Designing an antibody Fv against BolA-like protein 2

The target, BolA-like protein 2 from Protostomia, possibly a single domain of it: MSITVEQLKTKLIDKLAATHVEIEDVSDGCGAKFVAKIVSSKFDGLSLLEQHRLVNEAIADEMNLIHSFRMKTMTPEKFAAESSK

The starting antibody Fv: VH: QVQLVQSGAEVKKPGASVKVSCKASGYTDTNYSNHWVRQAPGQGLEWMGYINAKNGNTKYNEKFKGKATMTSDTSASTAYMELSSLRSDDTAVYYCARQWFFVPTMDYWGQGTTVTVSS VL: DIVMTQSPSTLSASVGDRVTITCKASQSVYFSLAWYQQKPGKAPKLLISDASVLDSGVPSRFSGSGSGTEFTLTISSLQPDDFATYFCQQDFDEPWTFGQGTKLEIK

This is the structural model for those sequences.
């Protein structure tokens, strides 16, 4: 019934070839509200809007079943830069 | 390029109402919400709520329920906010701002509409 | 409601200075934090979204950092155009709320 972090994570890795995915259910396990960080080379050269559109397309079915999905999208290069400092 | 142009300044007496408009141009779809933000003289910013341009759904900051009514005319790309039963403490600049559904930020703002309520 | 508290309320600085403005949230907003610049008589202008993402056209001397409950806006080398009031704003939960603002004045 409820959408889980594992379902979302698996789909993002599969659809976006994500190299790093952090997702937290911030609705106390109710599967209603999620906060995510998503790293993929498929974001290279895309505007923020285009990056977020790709994510919405990848989990379109799940988006219909949850209240909110808040995301931060970045390329592997940006992720490495943030992680090193 | 998206532009938001608001209606001109208004001077009103207590008890009157006012309707502020916010017309958008430079876009091709309705995947956005129009937000309203007020700024009283010398004060900070207060989020008043939004109207979804696609379906007309609204969300109000509880503080402004009963004071503000938000509507939109999608065919004219125009959002409206009506303030009722005006009081002197409704004197403020009222901004409209756009939020695209896919990006949770208000990246385009109207120039503001000054509403002055004085006896 | 999530209360956003900025410090300092007023900051005096000189051209070329490095300045830092902080914003604290009353509960975690994760990375859902934006920074705006406002000059007198003008609408706010978005500088930073998602705590650290510069909006298009914003000079690289602006940067944002932080997550959870504490965030910073940094201007690495202050320019004359940067004297303004700065607001943080959380967009994690409704009602969306702003900090009270930080006025950056020329010394």
């Amino acid at each position: 019934m409820s959408i889980t972090v594992e379902q979302l994570k698996t789909k993002l890795i599969d659809k976006l070839a994500a190299t790093h995915v952090e997702i937290e259910d911030v609705s106390d396990g109710c599967g209603a509200k999620f906060v995510a960080k998503i790293v993929s080379s498929k974001f290279d050269g895309l505007s923020l809007l285009e990056q977020h559109r790709l994510v919405n397309e990848a989990i379109a079915d799940e988006m219909n079943l949850i209240h909110s999905f808040r995301m931060k999208t970045m390329t592997p290069e940006k992720f490495a830069a943030e992680s090193s400092k | 390029q998206v532009q938001l142009v608001q209606s001109g300044a208004e001077v009103k007496k207590p008890g009157a109402s006012v309707k502020v408009s916010c017309k958008a141009s430079g876009y091709t779809d309705t995947n956005y919400s129009n937000h309203w933000v007020r700024q009283a003289p010398g004060q900070g910013l207060e989020w008043m709520g939004y109207i979804n341009a696609k379906n007309g759904n609204t969300k109000y900051n509880e503080k402004f329920k009963g004071k503000a009514t938000m509507t939109s005319d999608t065919s004219a790309s125009t959002a409206y906010m009506e303030l009722s039963s005006l009081r002197s403490d409704d004197t403020a600049v009222y901004y409209c701002a756009r939020q695209w559904f896919f990006v949770p930020t208000m990246d385009y703002w109207g120039q503001g509409t000054t509403v002055t309520v004085s006896s | 409601d999530i209360v956003m508290t900025q410090s300092p309320s007023t900051l005096s600085a000189s051209v070329g200075d490095r300045v830092t403005i902080t914003c604290k949230a009353s509960q975690s907003v994760y990375f859902s934090l934006a920074w705006y610049q406002q000059k007198p008589g003008k609408a706010p202008k978005l500088l930073i979204s998602d705590a650290s993402v510069l909006d298009s056209g914003v000079p690289s001397r602006f940067s944002g950092s932080g997550s959870g409950t504490e965030f910073t806006l940094t201007i690495s080398s202050l320019q004359p155009d940067d004297f303004a009031t700065y607001f943080c704003q959380q967009d994690f939960d409704e009602p969306w709320t702003f900090g009270q603002g930080t006025k950056l004045e020329i010394k």

Antibody residues carry H: for the heavy chain or L: for the light chain and are numbered sequentially along each chain. Residues without a prefix, such as leucine L49 or histidine H52, belong to the target. Every structure and binding effect here is computed, and none is measured.

The site spans target helices (L48, L49, H52, R53, N56, K78, E82), strands (E24, K33, V35, A36, R70, M71, K72, T73) and the loop residue V26. At the start, CDR-H3 meets the helical stretch from L49 to N56 and reaches R70, while the light chain lies against the strands. Each trial is compared with the working design, meaning the best so far.

1. Problem: L:F31 in CDR-L1 rests against V35, A36, R70, M71 and K72. Would ordering L:F31Y give me a better binder than I have now? Solution: No, it is predicted to be a worse binder, and L:F31 stays. The tyrosine cannot be placed reliably. Its hydroxyl may be hard to accommodate in such close, partly nonpolar surroundings.

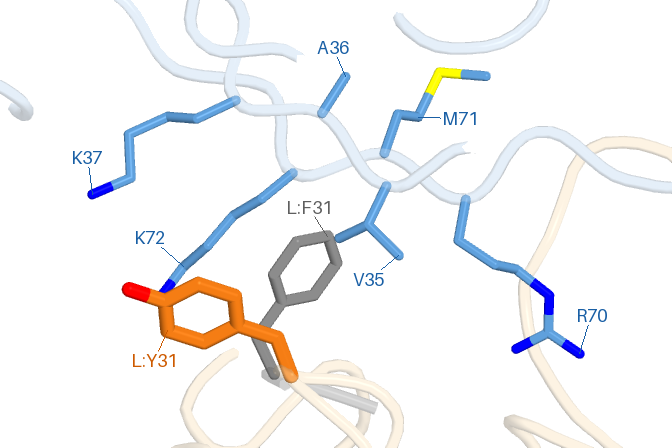
L:F31Y is shown with the old side chain in gray, the new one in orange, and target residues V35, A36, K37, R70, M71 and K72 in blue. Dashes in these pictures mark polar contacts in a single prediction; only those that persist from model to model count as bonds in the text.

2. Problem: L:F92 in CDR-L3 lies against V26 and K33, with a backbone hydrogen bond to K33. Does L:F92I help or hurt? Solution: It hurts predicted binding and is dropped. Where the isoleucine sits is uncertain. It is still hydrophobic, so the loss may reflect shape: a branched chain offers less reach than a flat ring.

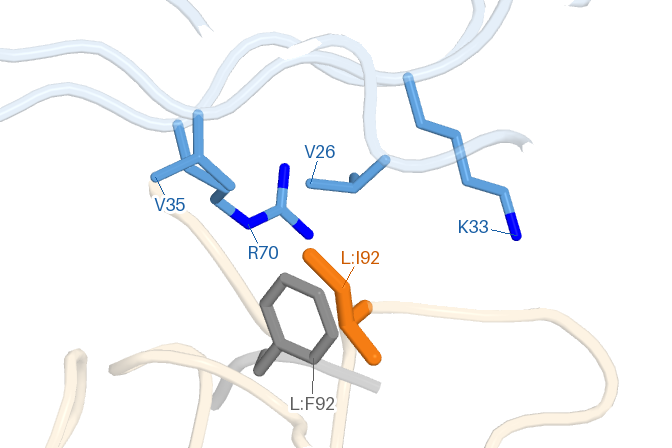
L:F92I is shown with target residues V26, K33, V35 and R70.

3. Problem: L:F31 covers V35, A36 and the strand from R70 to K72. Would L:F31I be considered an affinity-maturing change? Solution: No, it erodes predicted affinity, so phenylalanine remains. No dependable arrangement emerges for the isoleucine. Together with the tyrosine result, this suggests that the patch prefers a flat ring without a polar tip.

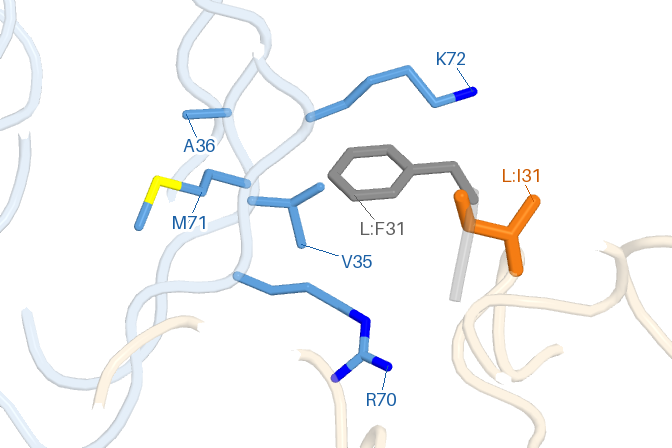
L:F31I is shown with target residues V35, A36, R70, M71 and K72.

4. Problem: L:F92 leans on V26 and K33. What is the binding consequence of L:F92V? Solution: Predicted binding is reduced, and the starting sequence remains the working design. The valine's position is unresolved, but it is smaller even than isoleucine and probably cannot cover the surface that the ring does.

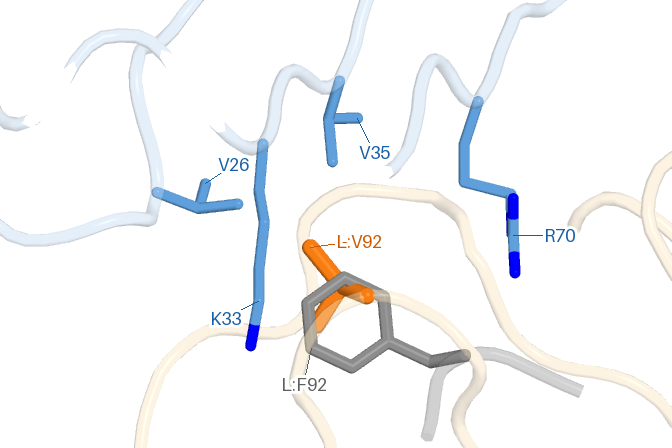
L:F92V is shown with target residues V26, K33, V35 and R70.

5. Problem: H:F102 in CDR-H3 contacts L49, R53 and N56 and has a backbone hydrogen bond to H52. Would ordering H:F102Y give me a better binder? Solution: Yes, a better binder is predicted, and H:F102Y enters the working design. Tyrosine keeps those contacts and also settles against H52. It probably preserves the ring's fit while its hydroxyl suits the polar side of this helix, although no new hydrogen bond appears.

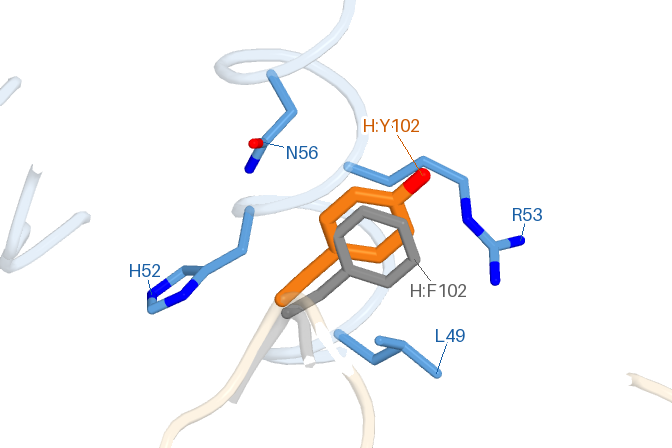
H:F102Y is shown with target residues L49, H52, R53 and N56.

6. Problem: H:Y102 now lies along L49, H52, R53 and N56. Does H:Y102A help or hurt? Solution: It hurts predicted binding badly, so tyrosine stays. The alanine has no reliable placement. A methyl group presumably cannot replace the broad surface that phenylalanine or tyrosine presents to the helix.

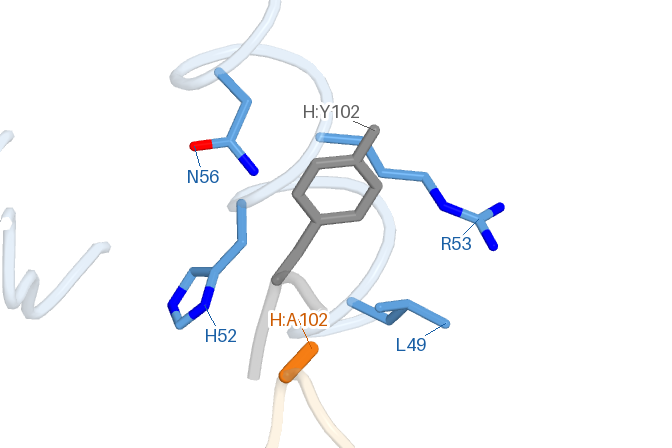
H:Y102A is shown with target residues L49, H52, R53 and N56.

7. Problem: With H:Y102 in place, L:F92 touches V35 as well as V26 and K33. Would L:F92V be affinity-maturing in this setting? Solution: No, it sharply erodes predicted affinity and is set aside. Again the valine's contacts cannot be trusted. The heavy-chain gain does not seem to make this light-chain ring dispensable.

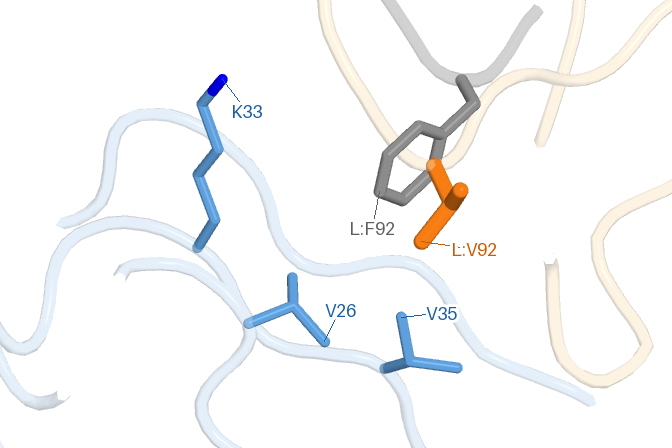
L:F92V is shown with target residues V26, K33 and V35.

8. Problem: L:F92 spans V26, K33 and V35 and has its backbone hydrogen bond to K33. How would you summarise the effect of L:F92Q? Solution: Predicted binding is greatly reduced, and L:F92 is kept. The glutamine's arrangement is unclear. It reaches farther than valine, but a flexible chain ending in a polar amide is probably a poor partner for the target's valines.

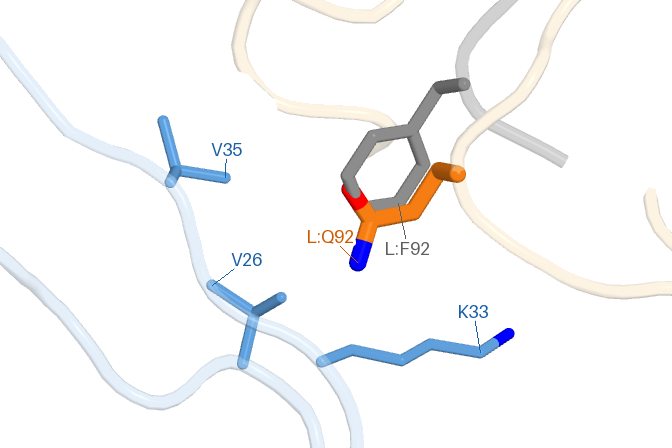
L:F92Q is shown with target residues V26, K33 and V35.

9. Problem: L:Y30 in CDR-L1 hydrogen-bonds to E24 and rests on E24, V26 and V35. Would ordering L:Y30W give me a better binder? Solution: No, a roughly equivalent binder is expected, and the working design keeps tyrosine. Tryptophan reproduces both the packing and the hydrogen bond. Each residue combines an aromatic surface with a hydrogen-bond donor, which likely lets one stand in for the other.

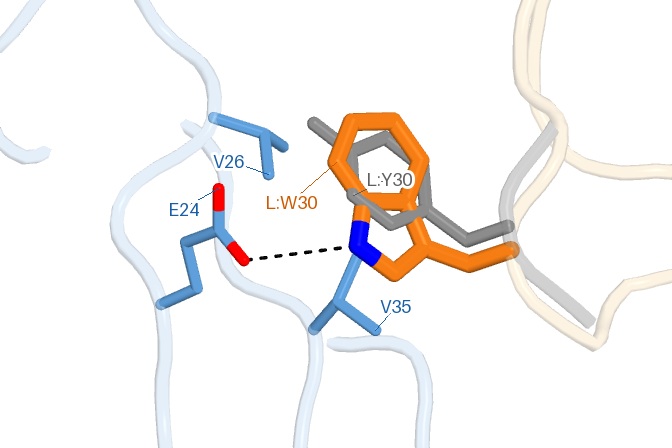
L:Y30W is shown with target residues E24, V26 and V35.

10. Problem: L:V53 in CDR-L2 makes no lasting contact with the target. Does L:V53E help or hurt? Solution: It helps predicted binding and is carried forward. The glutamate forms a salt bridge with K78, while L:F31 loses its contact with A36. Pairing a previously idle position with a positive lysine appears to outweigh that loss.

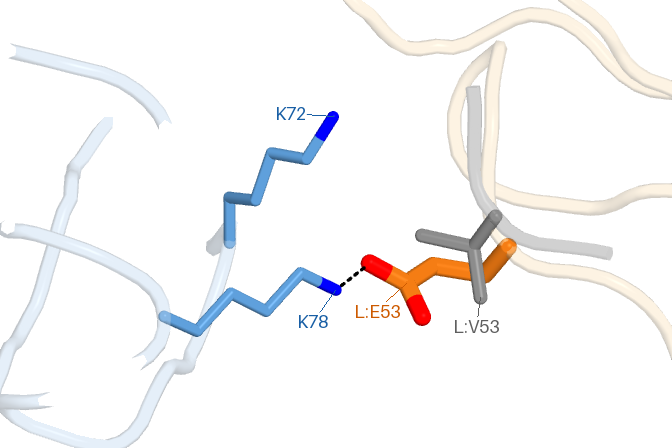
L:V53E is shown with target residues K72 and K78.

11. Problem: In the design carrying L:E53, L:F92 contacts V26 and K33 and retains its backbone hydrogen bond. Would L:F92V count as affinity-maturing here? Solution: No, predicted affinity falls steeply, and the mutation is dropped. Valine only grazes K33, and L:Y30 loses its hydrogen bond to E24. The ring may therefore both cover the target and steady the CDR-L1 tyrosine that shares V26 with it.

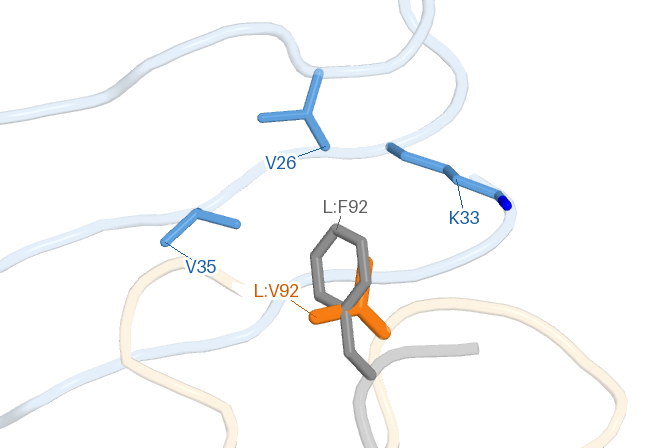
L:F92V is shown with target residues V26, K33 and V35.

12. Problem: L:S52 in CDR-L2 hydrogen-bonds to K72. What does L:S52D mean for binding? Solution: Predicted binding is enhanced, and the mutation joins the working design. Aspartate forms salt bridges with K72 and K78, and the adjacent L:E53 now rests against L48. The new negative charge also lies near the acidic E82, but attraction to the lysines probably exceeds that repulsion.

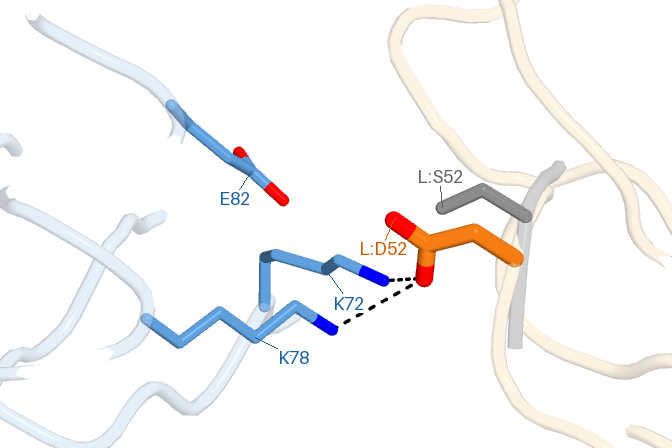
L:S52D is shown with target residues K72, K78 and E82.

13. Problem: L:D93 in CDR-L3 forms a salt bridge with K33. Would ordering L:D93Q give me a better binder? Solution: No, the prediction is for about the same binding, so aspartate stays. Glutamine only brushes K33, while H:Y102 picks up packing against H52, a contact that comes and goes between variants. The salt bridge seems to add little overall, perhaps because water can satisfy these charges nearly as well.

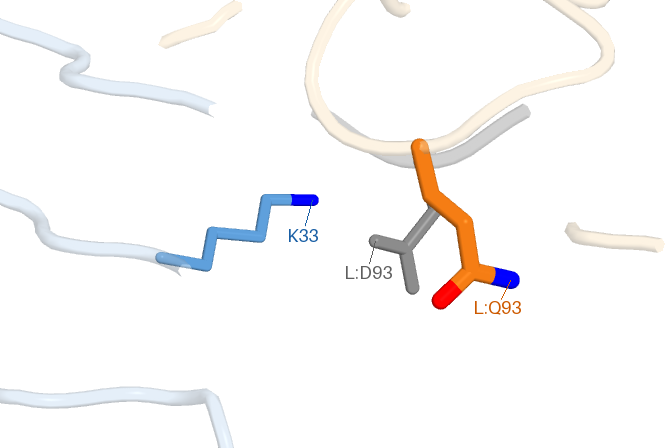
L:D93Q is shown with target residue K33.

14. Problem: L:Y30 covers E24, V26 and V35 while hydrogen-bonding to E24. Does L:Y30R help or hurt? Solution: It hurts computed binding and is not kept. Arginine makes a salt bridge with E24 and touches V35, but no longer lies against E24 or V26. The bridge from L:D52 to K78 and the packing of L:F92 against K33 also disappear. A charge pair apparently cannot make up for the lost aromatic surface.

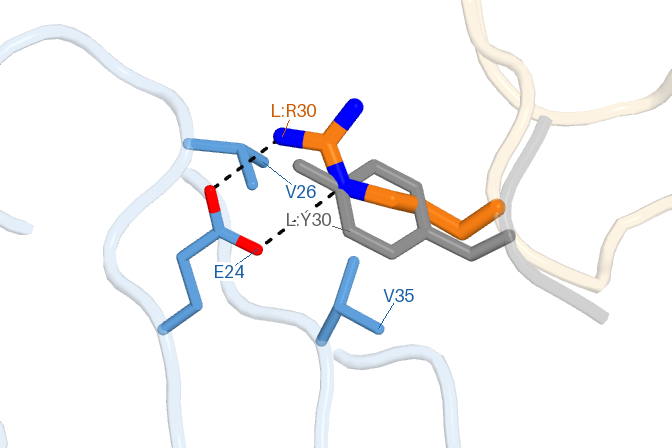
L:Y30R is shown with target residues E24, V26 and V35.

15. Problem: L:F92 sits against V26, K33 and V35, with a backbone hydrogen bond to K33. Would L:F92D be considered affinity-maturing? Solution: No, it erodes predicted affinity, and phenylalanine remains. Aspartate trades those contacts for a salt bridge with K33. H:Y102 gains packing against H52, but L:Y30 loses its hydrogen bond and packing with E24, and L:D52 loses its bridge to K78. Here too, ring packing seems worth more than a matching charge.

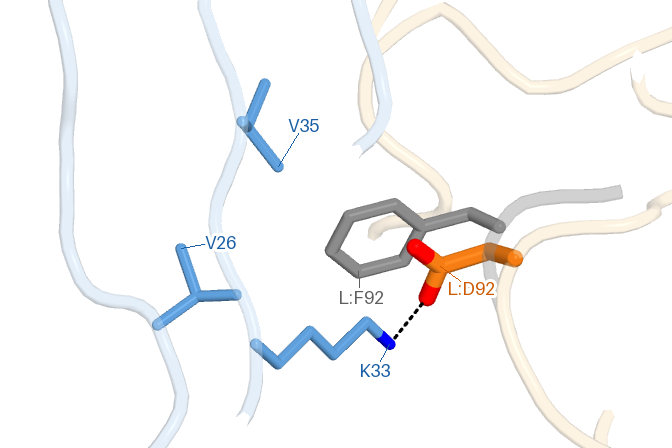
L:F92D is shown with target residues V26, K33 and V35.

16. Problem: L:D52 pairs with K72 and K78 and lies close to E82. What is the binding consequence of L:D52F? Solution: Modelled binding is much reduced, so aspartate is retained. Phenylalanine makes only glancing contact with K72. L:D50 loses its backbone hydrogen bond to K72, and L:E53 loses both its L48 contact and a salt bridge with K72. A bulky, uncharged ring likely removes the attraction to the lysines and unsettles the surrounding loop.

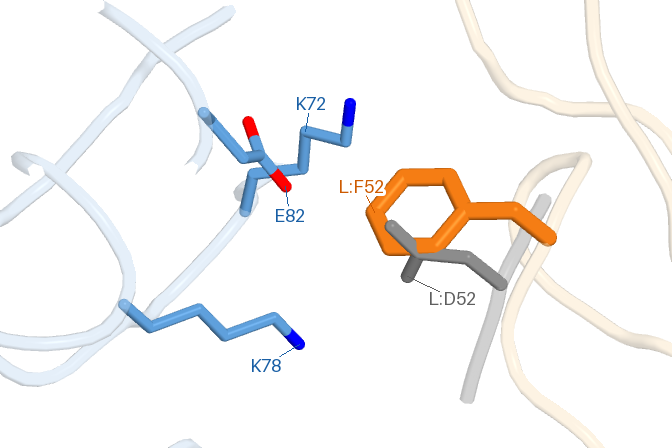
L:D52F is shown with target residues K72, K78 and E82.

17. Problem: L:Y30 has its hydrogen bond to E24 and its ring against E24, V26 and V35. Would ordering L:Y30A give me a better binder? Solution: No, a worse binder is predicted, and tyrosine stays. Alanine reaches only V35, and L:F92 loses touch with V26, though H:Y102 gains packing against H52. Losing both ring and donor is the likely cause, and L:Y30 and L:F92 again appear to support each other.

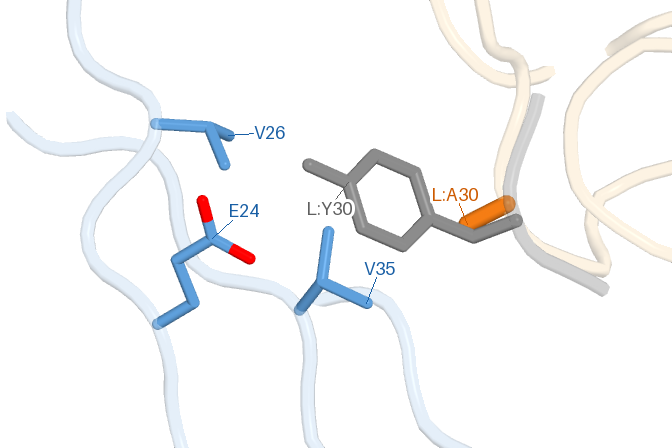
L:Y30A is shown with target residues E24, V26 and V35.

18. Problem: H:W100 in CDR-H3 has no consistent contact with the target. Does H:W100D help or hurt? Solution: It helps predicted binding and becomes part of the working design. The aspartate rests against L49 and forms no salt bridge with the target. An acid touching a leucine does not readily explain the gain. Removing a bulky side chain may let the loop sit better, or the charge may suit the site's many basic residues.

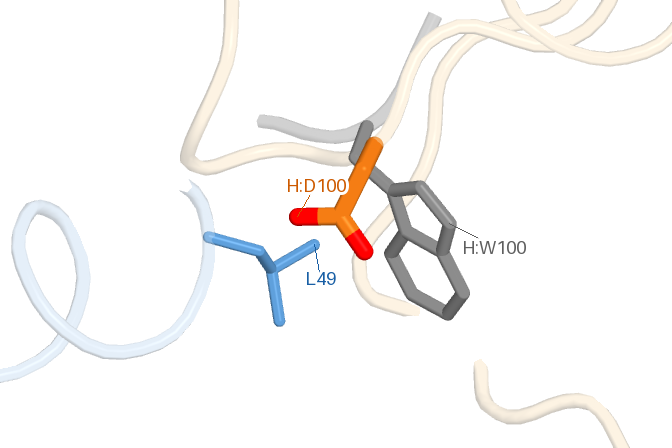
H:W100D is shown with target residue L49.

The best design overall carries H:W100D, H:F102Y, L:S52D and L:V53E. It is predicted to bind far better than the start, and its interface is modelled with confidence.

Its sequence: VH: QVQLVQSGAEVKKPGASVKVSCKASGYTDTNYSNHWVRQAPGQGLEWMGYINAKNGNTKYNEKFKGKATMTSDTSASTAYMELSSLRSDDTAVYYCARQDFYVPTMDYWGQGTTVTVSS VL: DIVMTQSPSTLSASVGDRVTITCKASQSVYFSLAWYQQKPGKAPKLLISDADELDSGVPSRFSGSGSGTEFTLTISSLQPDDFATYFCQQDFDEPWTFGQGTKLEIK

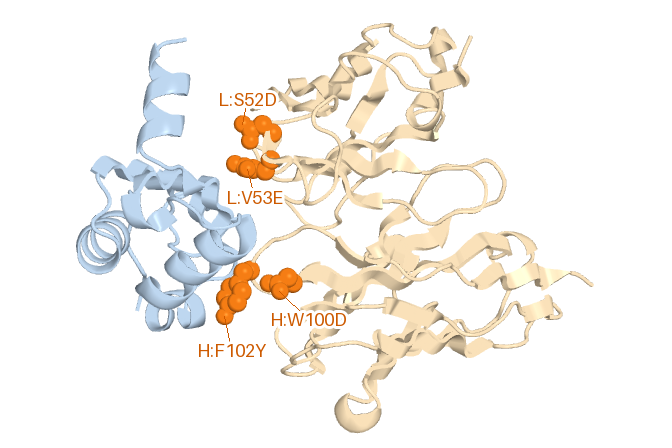
The whole final complex is shown with the target in pale blue, the binder in pale orange, and the side chains that differ from the start as orange spheres.

What does this target want from a binder? Over the strands and V26, the predictions favor aromatic side chains. Phenylalanine does better at L:31 than tyrosine or isoleucine, and better at L:92 than isoleucine, valine, glutamine or aspartate. At L:30 they favor a ring that can donate a hydrogen bond to E24, with tyrosine and tryptophan about equal.

Along the helix from L49 to N56, the predictions favor tyrosine at H:102, ahead of phenylalanine and far ahead of alanine, and aspartate over tryptophan at H:100. Facing K72 and K78, they favor acidic side chains, with aspartate at L:52 and glutamate at L:53. The acid at L:93 can give way to glutamine with little predicted effect. H:V103 against L48, L49 and H52, L:D50 at K72, and H:P104 and L:D91 at R70 complete the modelled interface, though no trial tests them.

The predictions argue against shrinking the contacting rings, exchanging those at L:30 or L:92 for a salt bridge, or putting a bulky hydrophobic residue at L:52. They favor keeping the aromatic packing intact and adding negative charge where CDR-L2 meets the target's lysines.